# Fitting a minibinder to an IPExxxVDY family protein

An exposed strand edge poses a mixed chemical problem. Its backbone offers hydrogen bonds, while the side chains around it range from oily to charged, and a partner has to accommodate them together. The target here, an IPExxxVDY family protein from Polaribacter, presents such an edge between a helix and nearby loops to a 64-residue minibinder.

Target sequence: MKKSFIKKKFRKLLVEKEENRVVSHDEVYTVGIVTSADISKWINLADEVERILGLGNVRVYNYRSYSKNDVLSYKFFTEKDFTWKGEPKNKMFTSFIEEPFDLLIGYFNKNNLYLENAVLRSNAKFKVGFAKVNQSLYDMEIAEYPTKTERFLSELKKYLIVLKKLKN

Starting binder: MQKIEFEQGGLIVYFNVSKEQLIILADGLKNAQIKVLDKDGKPLLIIDAGNLTEEIKEEISKLF

Computed backbone of the complex, before any changes:
């Protein structure tokens, strides 16, 4: 089963990434956001990041569960973007995870194998997400709810400034 | 790298950072409680941010 291979590969990669974790001291200029379409429906996260963090170089990539009635969209990734061996096969997905963002935001608070894979496989230098996901994906985890976007981003801003990754 | 809990005003943030970044965070924040956690989530060290002595900074460094 395709999902079983994806999960097996995810667990193997999770261990490898944890053992090889490297801290970045780079300032943040480019931002990637991995989120679900359900969240993007009610909030423009790129606009909120620009408004609160002052960062305009934002790329958003959305997950949505596959439906055979879907119109093809290059703005979303689904479980169909993985091979039977559990490897990514979509060029938009691959392009996103290979881009070395200064900051990646995993903006989701439910465990989801495909969203977690996108975060884990990303080459981003600093990764932030919600503590409720409770996976070894992030450099920073915020104990908040996605509906509290201003609080999430304001807390992120505070710590990025203290860490010298963002200027006042 | 150690998992670090920061609590300020009832809001909790967790970090997986280097010792250098932990010291920067601990020195740069005020009125925050900091817990250095083991792999099971139990505190190895509890610190109040903003009042770091050199001895406390050395204790932090020993955990890394």
């Amino acid at each position: 089963m395709k999902k079983s291979f994806i999960k097996k590969k995810f667990r193997k990669l999770l261990v490898e990434k944890e053992e090889n974790r490297v801290v970045s001291h780079d300032e943040v200029y480019t931002v990637g956001i991995v989120t679900s379409a359900d969240i993007s429906k009610w909030i423009n996260l790129a606009d909120e990041v620009e408004r609160i963090l002052g960062l305009g170089n934002v790329r958003v990539y959305n997950y949505r569960s596959y439906s055979k009635n879907d119109v093809l969209s290059y703005k979303f990734f689904t479980e169909k973007d993985f091979t039977w061996k559990g490897e990514p096969k979509n060029k938009m997905f691959t392009s996103f995870i290979e881009e070395p963002f200064d900051l990646l935001i995993g903006y989701f608070n439910k465990n989801n194998l495909y969203l977690e894979n996108a975060v884990l496989r990303s080459n981003a230098k600093f990764k932030v997400g919600f503590a409720k996901v409770n996976q070894s994906l992030y450099d920073m985890e915020i104990a908040e709810y996605p509906t509290k976007t201003e609080r999430f981003l304001s807390e992120l801003k505070k710590y990025l400034i203290v860490l010298k990754k963002l200027k006042n | 790298m150690q998992k670090i809990e920061f609590e300020q005003g009832g809001l909790i943030v967790y970090f997986n950072v280097s010792k250098e970044q932990l010291i920067i965070l601990a020195d740069g924040l005020k009125n925050a409680q900091i817990k250095v956690l083991d792999k099971d989530g139990k505190p190895l060290l509890i610190i109040d941010a903003g009042n770091l002595t050199e001895e406390i900074k050395e204790e932090i460094s020993k955990l890394f």

All structures and binding outcomes here are computed predictions, and none has been measured. Each design is made from, and compared with, the best so far, called the baseline.

1. With Q21->E in the binder's first helix, the target is predicted to find it an essentially unchanged partner. Q21 lies against target V23, H25 and L163 and hydrogen-bonds to the backbone of S24. Glutamate keeps only V23, which suggests the other contacts are dispensable. The start remains the baseline.

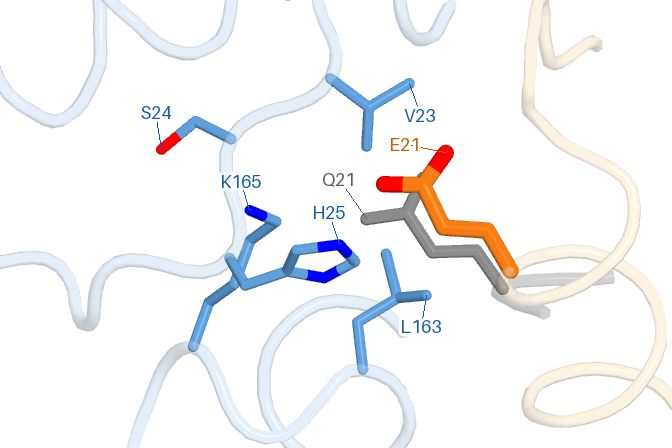
Q21->E, with the old side chain in gray, the new one in orange, and target residues including V23, S24, H25 and L163 in blue. Only one of the repeated predictions is pictured each time, with dashes for its possible hydrogen bonds; some don't hold up in repeat predictions, and the text doesn't count them.

2. The V13->M variant is expected to associate less readily than the baseline. On the binder's second strand, V13 nestles among target M140, I142 and Y159. Methionine loses M140, and binder Q8 loses its hydrogen bond to target K158. A longer side chain may fit this spot poorly, so valine stays.

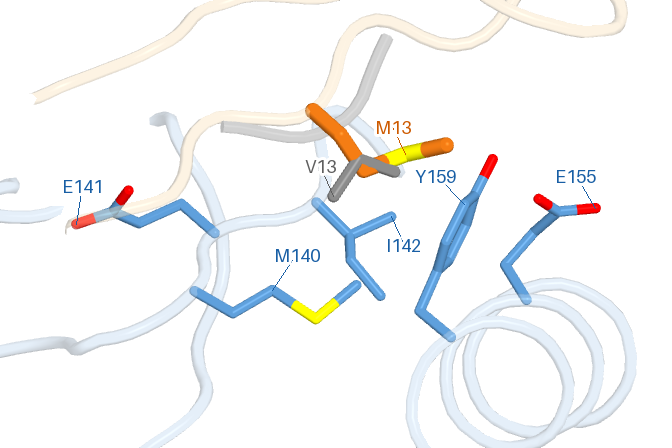
V13->M beside target M140, I142 and Y159.

3. If Q2->S and Y14->I are introduced together, predicted binding weakens sharply. Binder position 2 has no stable contact either way. On the second strand, isoleucine keeps the backbone hydrogen bond to target E141 but loses tyrosine's contact with target A131, and the salt bridge from binder K3 to E141 disappears. Neither edit can be blamed alone, and both are dropped.

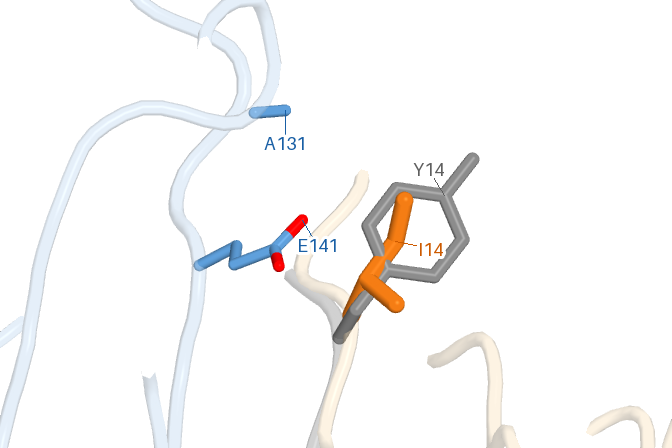
Y14->I beside target A131 and E141.

4. After Q21->S, the modelled binder holds on about as tightly as the baseline. The short serine only grazes target V23 and L163 and gives up glutamine's hydrogen bond, again suggesting that this helix position contributes little. Q21 stays.

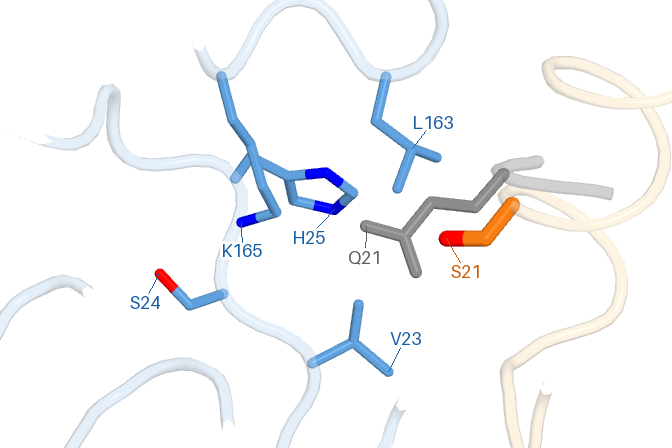
Q21->S near target V23, S24, H25 and L163.

5. For predicted binding, L11->E is neutral. L11, on the second strand, rests against target E155. Glutamate keeps that contact and forms a salt bridge with target R151, but it also sits near the target's negative E144 and E155. Attraction and repulsion plausibly cancel, and the baseline stands.

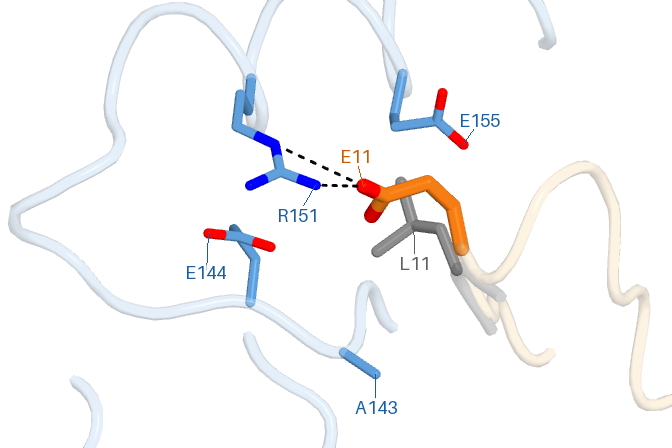
L11->E among target E144, R151 and E155.

6. Introducing V13->R greatly decreases predicted affinity and is set aside. No reliable bound arrangement emerges, so the new contacts are unknown. The nonpolar surroundings that target M140, I142 and Y159 give valine are probably a poor home for a long, charged side chain.

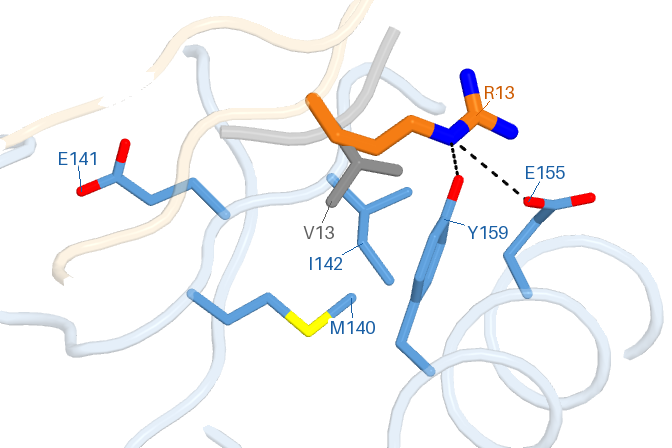
V13->R with target M140, I142 and Y159.

7. With L25->Y in the first helix, the target is expected to find the binder a looser partner. Leucine meets target Y159, V162 and L163, whereas tyrosine reaches only L163. The ring may be too bulky to settle against the target's helix, and leucine is retained.

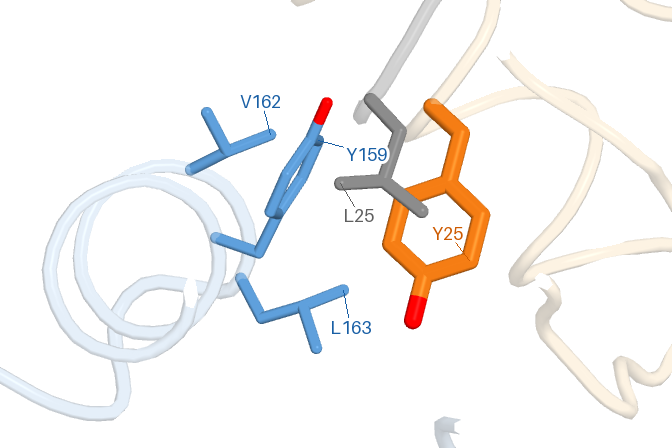
L25->Y opposite target Y159, V162 and L163.

8. The F15->N variant is predicted to associate far less readily than the baseline. From the second strand, F15 presses against target M140 and Y159. With asparagine, the binder cannot be placed with confidence. A small polar amide probably cannot replace the ring's nonpolar surface, so F15 stays.

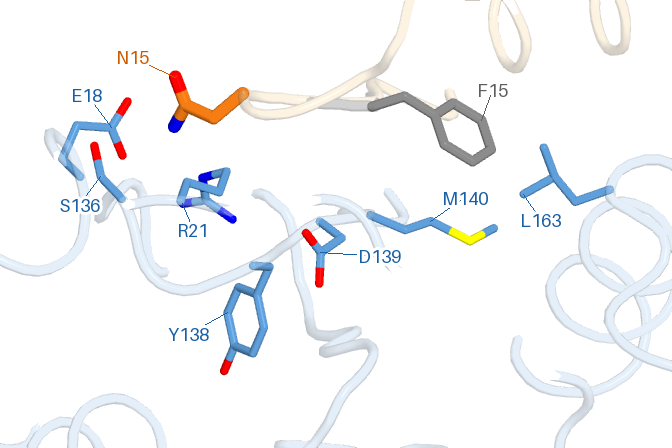
F15->N, laid onto the baseline's pose, with target Y138, D139, M140 and L163.

9. If Y14->N and Q21->I are introduced, computed binding weakens. N14 keeps its backbone bond to target E141 but loses A131, while I21 touches only target V23. Binder N16 also moves a hydrogen bond from the backbone of target Y138 to target E18. The edits' effects cannot be separated here, and neither is kept.

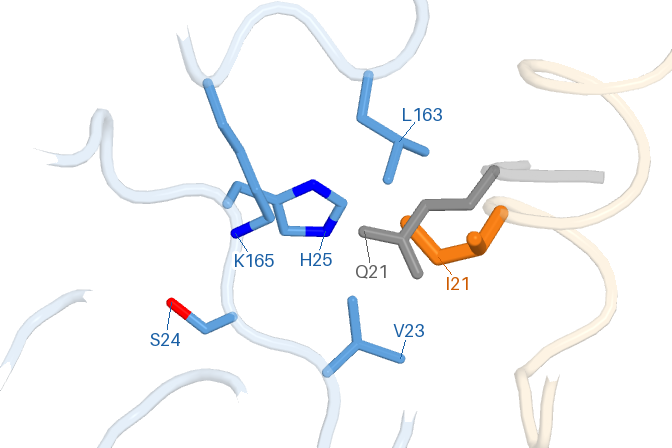
Q21->I near target V23, S24, H25 and L163.

10. After L11->R, the binder is predicted to hold on far more tightly than the baseline. Where leucine simply touches target E155, arginine adds a salt bridge to it and also lies along target R151, despite their like charges. Binder I12 gains packing against target A143, as does binder Q8 against target K158. Since glutamate here is neutral, pairing with E155 is a likely source of the gain. This design becomes the baseline.

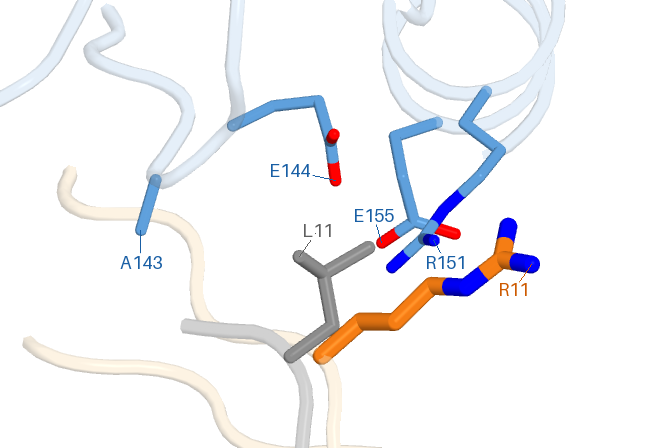
L11->R among target A143, E144, R151 and E155.

11. For predicted binding, S18->D is beneficial. In the loop before the binder's first helix, serine only brushes target V23. Aspartate hydrogen-bonds to target H25, which may anchor the loop. Elsewhere, binder K3 gains a hydrogen bond to target Q135 and binder F15 reaches target L163, though some strand packing is lost. D18 joins R11 in the baseline.

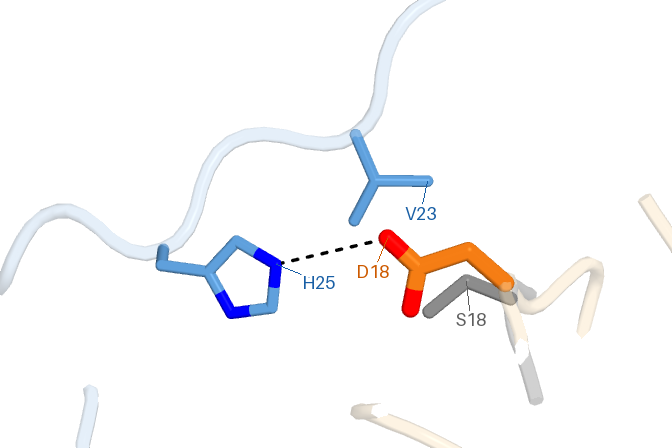
S18->D beside target V23 and H25.

12. Introducing I24->K leaves predicted affinity about the same. This helix position touches target L163 with either residue, and lysine also lies against target K164. Its hydrocarbon stem may stand in for isoleucine. The edit is not carried forward.

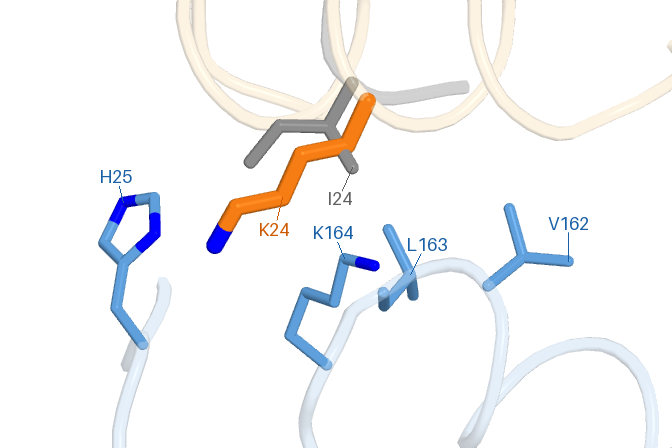
I24->K near target L163 and K164.

13. With Y14->N alone, the target is expected to find the binder much the same partner. The backbone bond to target E141 survives, but the ring's packing against A131 and E141 goes, as do binder K3's links to target Q135 and E141. The ring seems dispensable in this baseline, which stays as it is. That hints at a cost from Q21->I in design 9, although the background there differs.

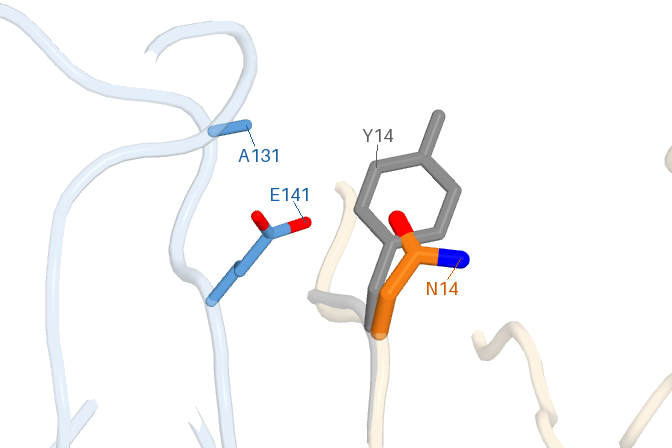
Y14->N beside target A131 and E141.

14. The variant with K3->E and E20->K is predicted to associate far less readily. On the first strand, K3 hydrogen-bonds to target Q135 and pairs with target E141, while E3 merely skims Q135. Binder position 20, in the helix, touches target H25 either way. The binder also shifts, and its R11 loses packing against target E155. Repulsion from E141 is a plausible cause, but neither edit is tested alone. Both are dropped.

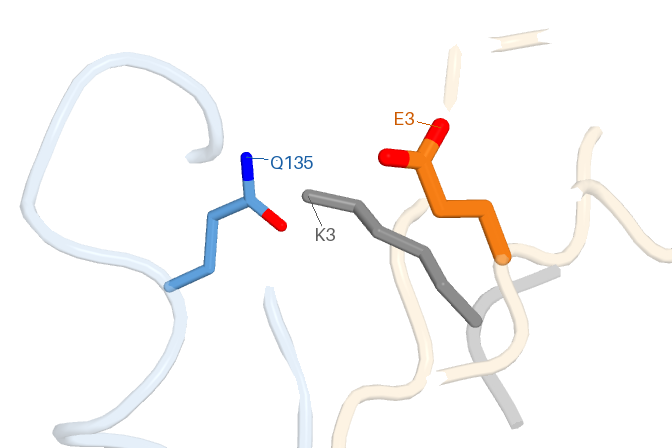
K3->E near target Q135, with the old binder laid onto the new pose.

15. If G28->Y is introduced into the first helix, modelled binding weakens. Glycine scarcely reaches target V162. Tyrosine rests against it, while binder L29 loses its own contact there. The ring may displace its neighbor, but other packing is gained, so the contacts do not fully explain the result. Glycine stays.

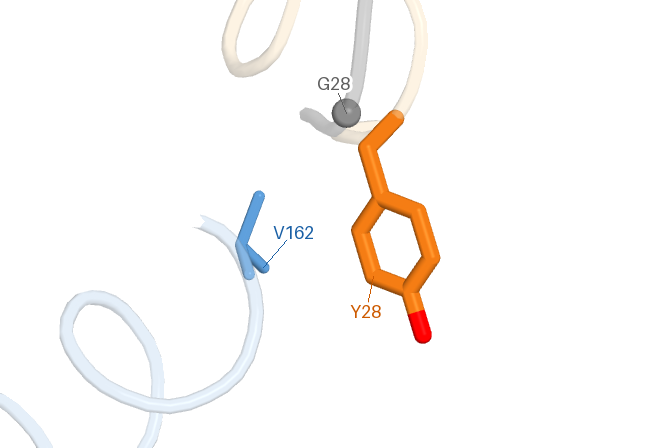
G28->Y beside target V162.

16. After K3->R and F6->I, both on the first strand, the binder is expected to hold on more tightly. Arginine keeps lysine's bonds to target Q135 and E141 and adds packing against Q135. Isoleucine touches target Y159, as phenylalanine does. Binder Q8, V13 and L25 regain packing against target K158, I142 and Y159, respectively, suggesting a closer overall fit. The credit belongs to the pair, and both enter the baseline.

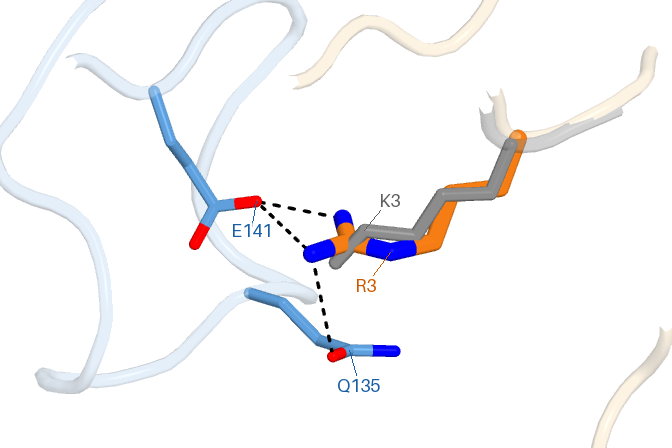
K3->R beside target Q135 and E141.

17. For predicted binding, I24->V is neutral. The smaller valine still reaches target L163. Together with the lysine result, this suggests a tolerant position. The baseline keeps I24.

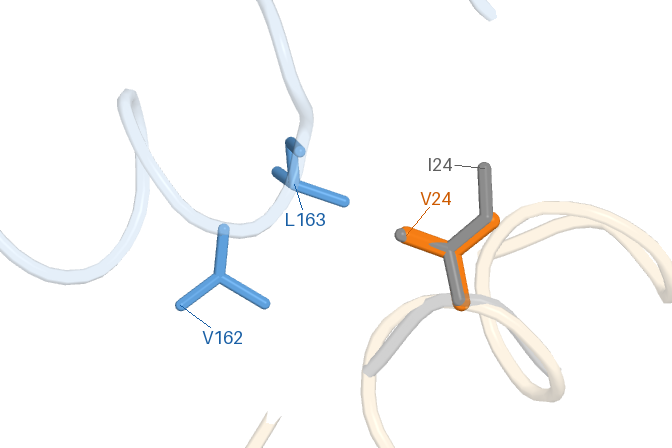
I24->V near target V162 and L163.

18. Introducing Q8->L and Y14->F leaves computed affinity about the same. On the first strand, leucine lies against target K158 without glutamine's hydrogen bond. Phenylalanine preserves tyrosine's contacts with target A131 and E141. Neither the amide nor the hydroxyl appears essential, and the baseline is unchanged.

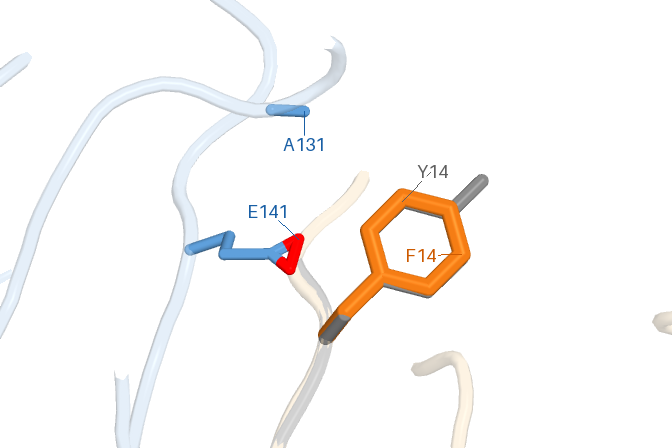
Y14->F beside target A131 and E141.

19. With V13->L and Y14->F, the target is predicted to find the binder a looser partner. F14 again preserves tyrosine's contacts. L13, like methionine earlier, keeps target I142 and Y159 but loses M140, and binder R11 loses packing against target R151. Leucine is the likelier cause, although it is not tested alone. Neither edit is kept.

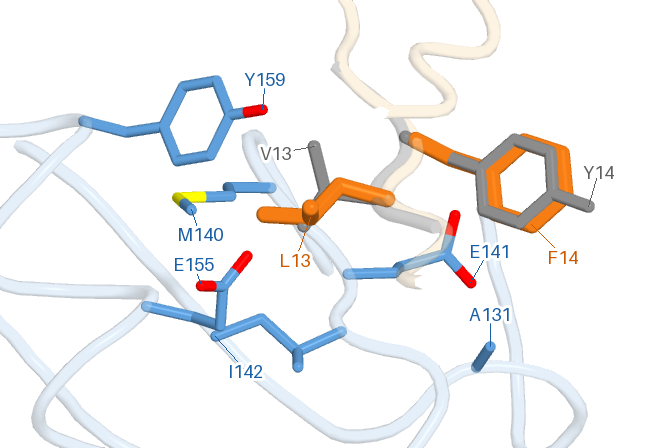
V13->L and Y14->F with target A131, M140, E141, I142 and Y159.

The best overall is design 16, which carries K3->R, F6->I, L11->R and S18->D. It has a confidently modelled interface and is predicted to bind far better than the start.

Final binder: MQRIEIEQGGRIVYFNVDKEQLIILADGLKNAQIKVLDKDGKPLLIIDAGNLTEEIKEEISKLF

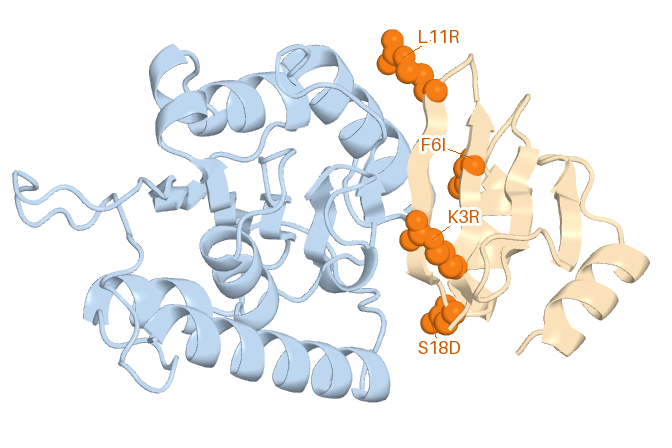
The final complex, with the target in pale blue, the binder in pale orange and side chains that differ from the start as orange spheres.

For this target, the predictions favor a paired strand with a closely fitted nonpolar core. Binder positions 12, 14 and 16 make backbone hydrogen bonds with target A143, E141 and D139. A compact valine at 13 and phenylalanine at 15 cover target M140 and Y159, while leucine at 25 meets the target's helix, supported by binder I6 and L29.

Around that core, they favor arginine at binder position 11 for target E155 and aspartate at 18 for target H25. Arginine at 3, facing target Q135 and E141, is favored in combination with isoleucine at 6. Binder positions 8, 14, 21 and 24 accept some substitutions. The predictions argue against longer or charged side chains at 13, a small polar residue at 15, tyrosine at 25 or 28, and reversing the charges at 3 and 20 together.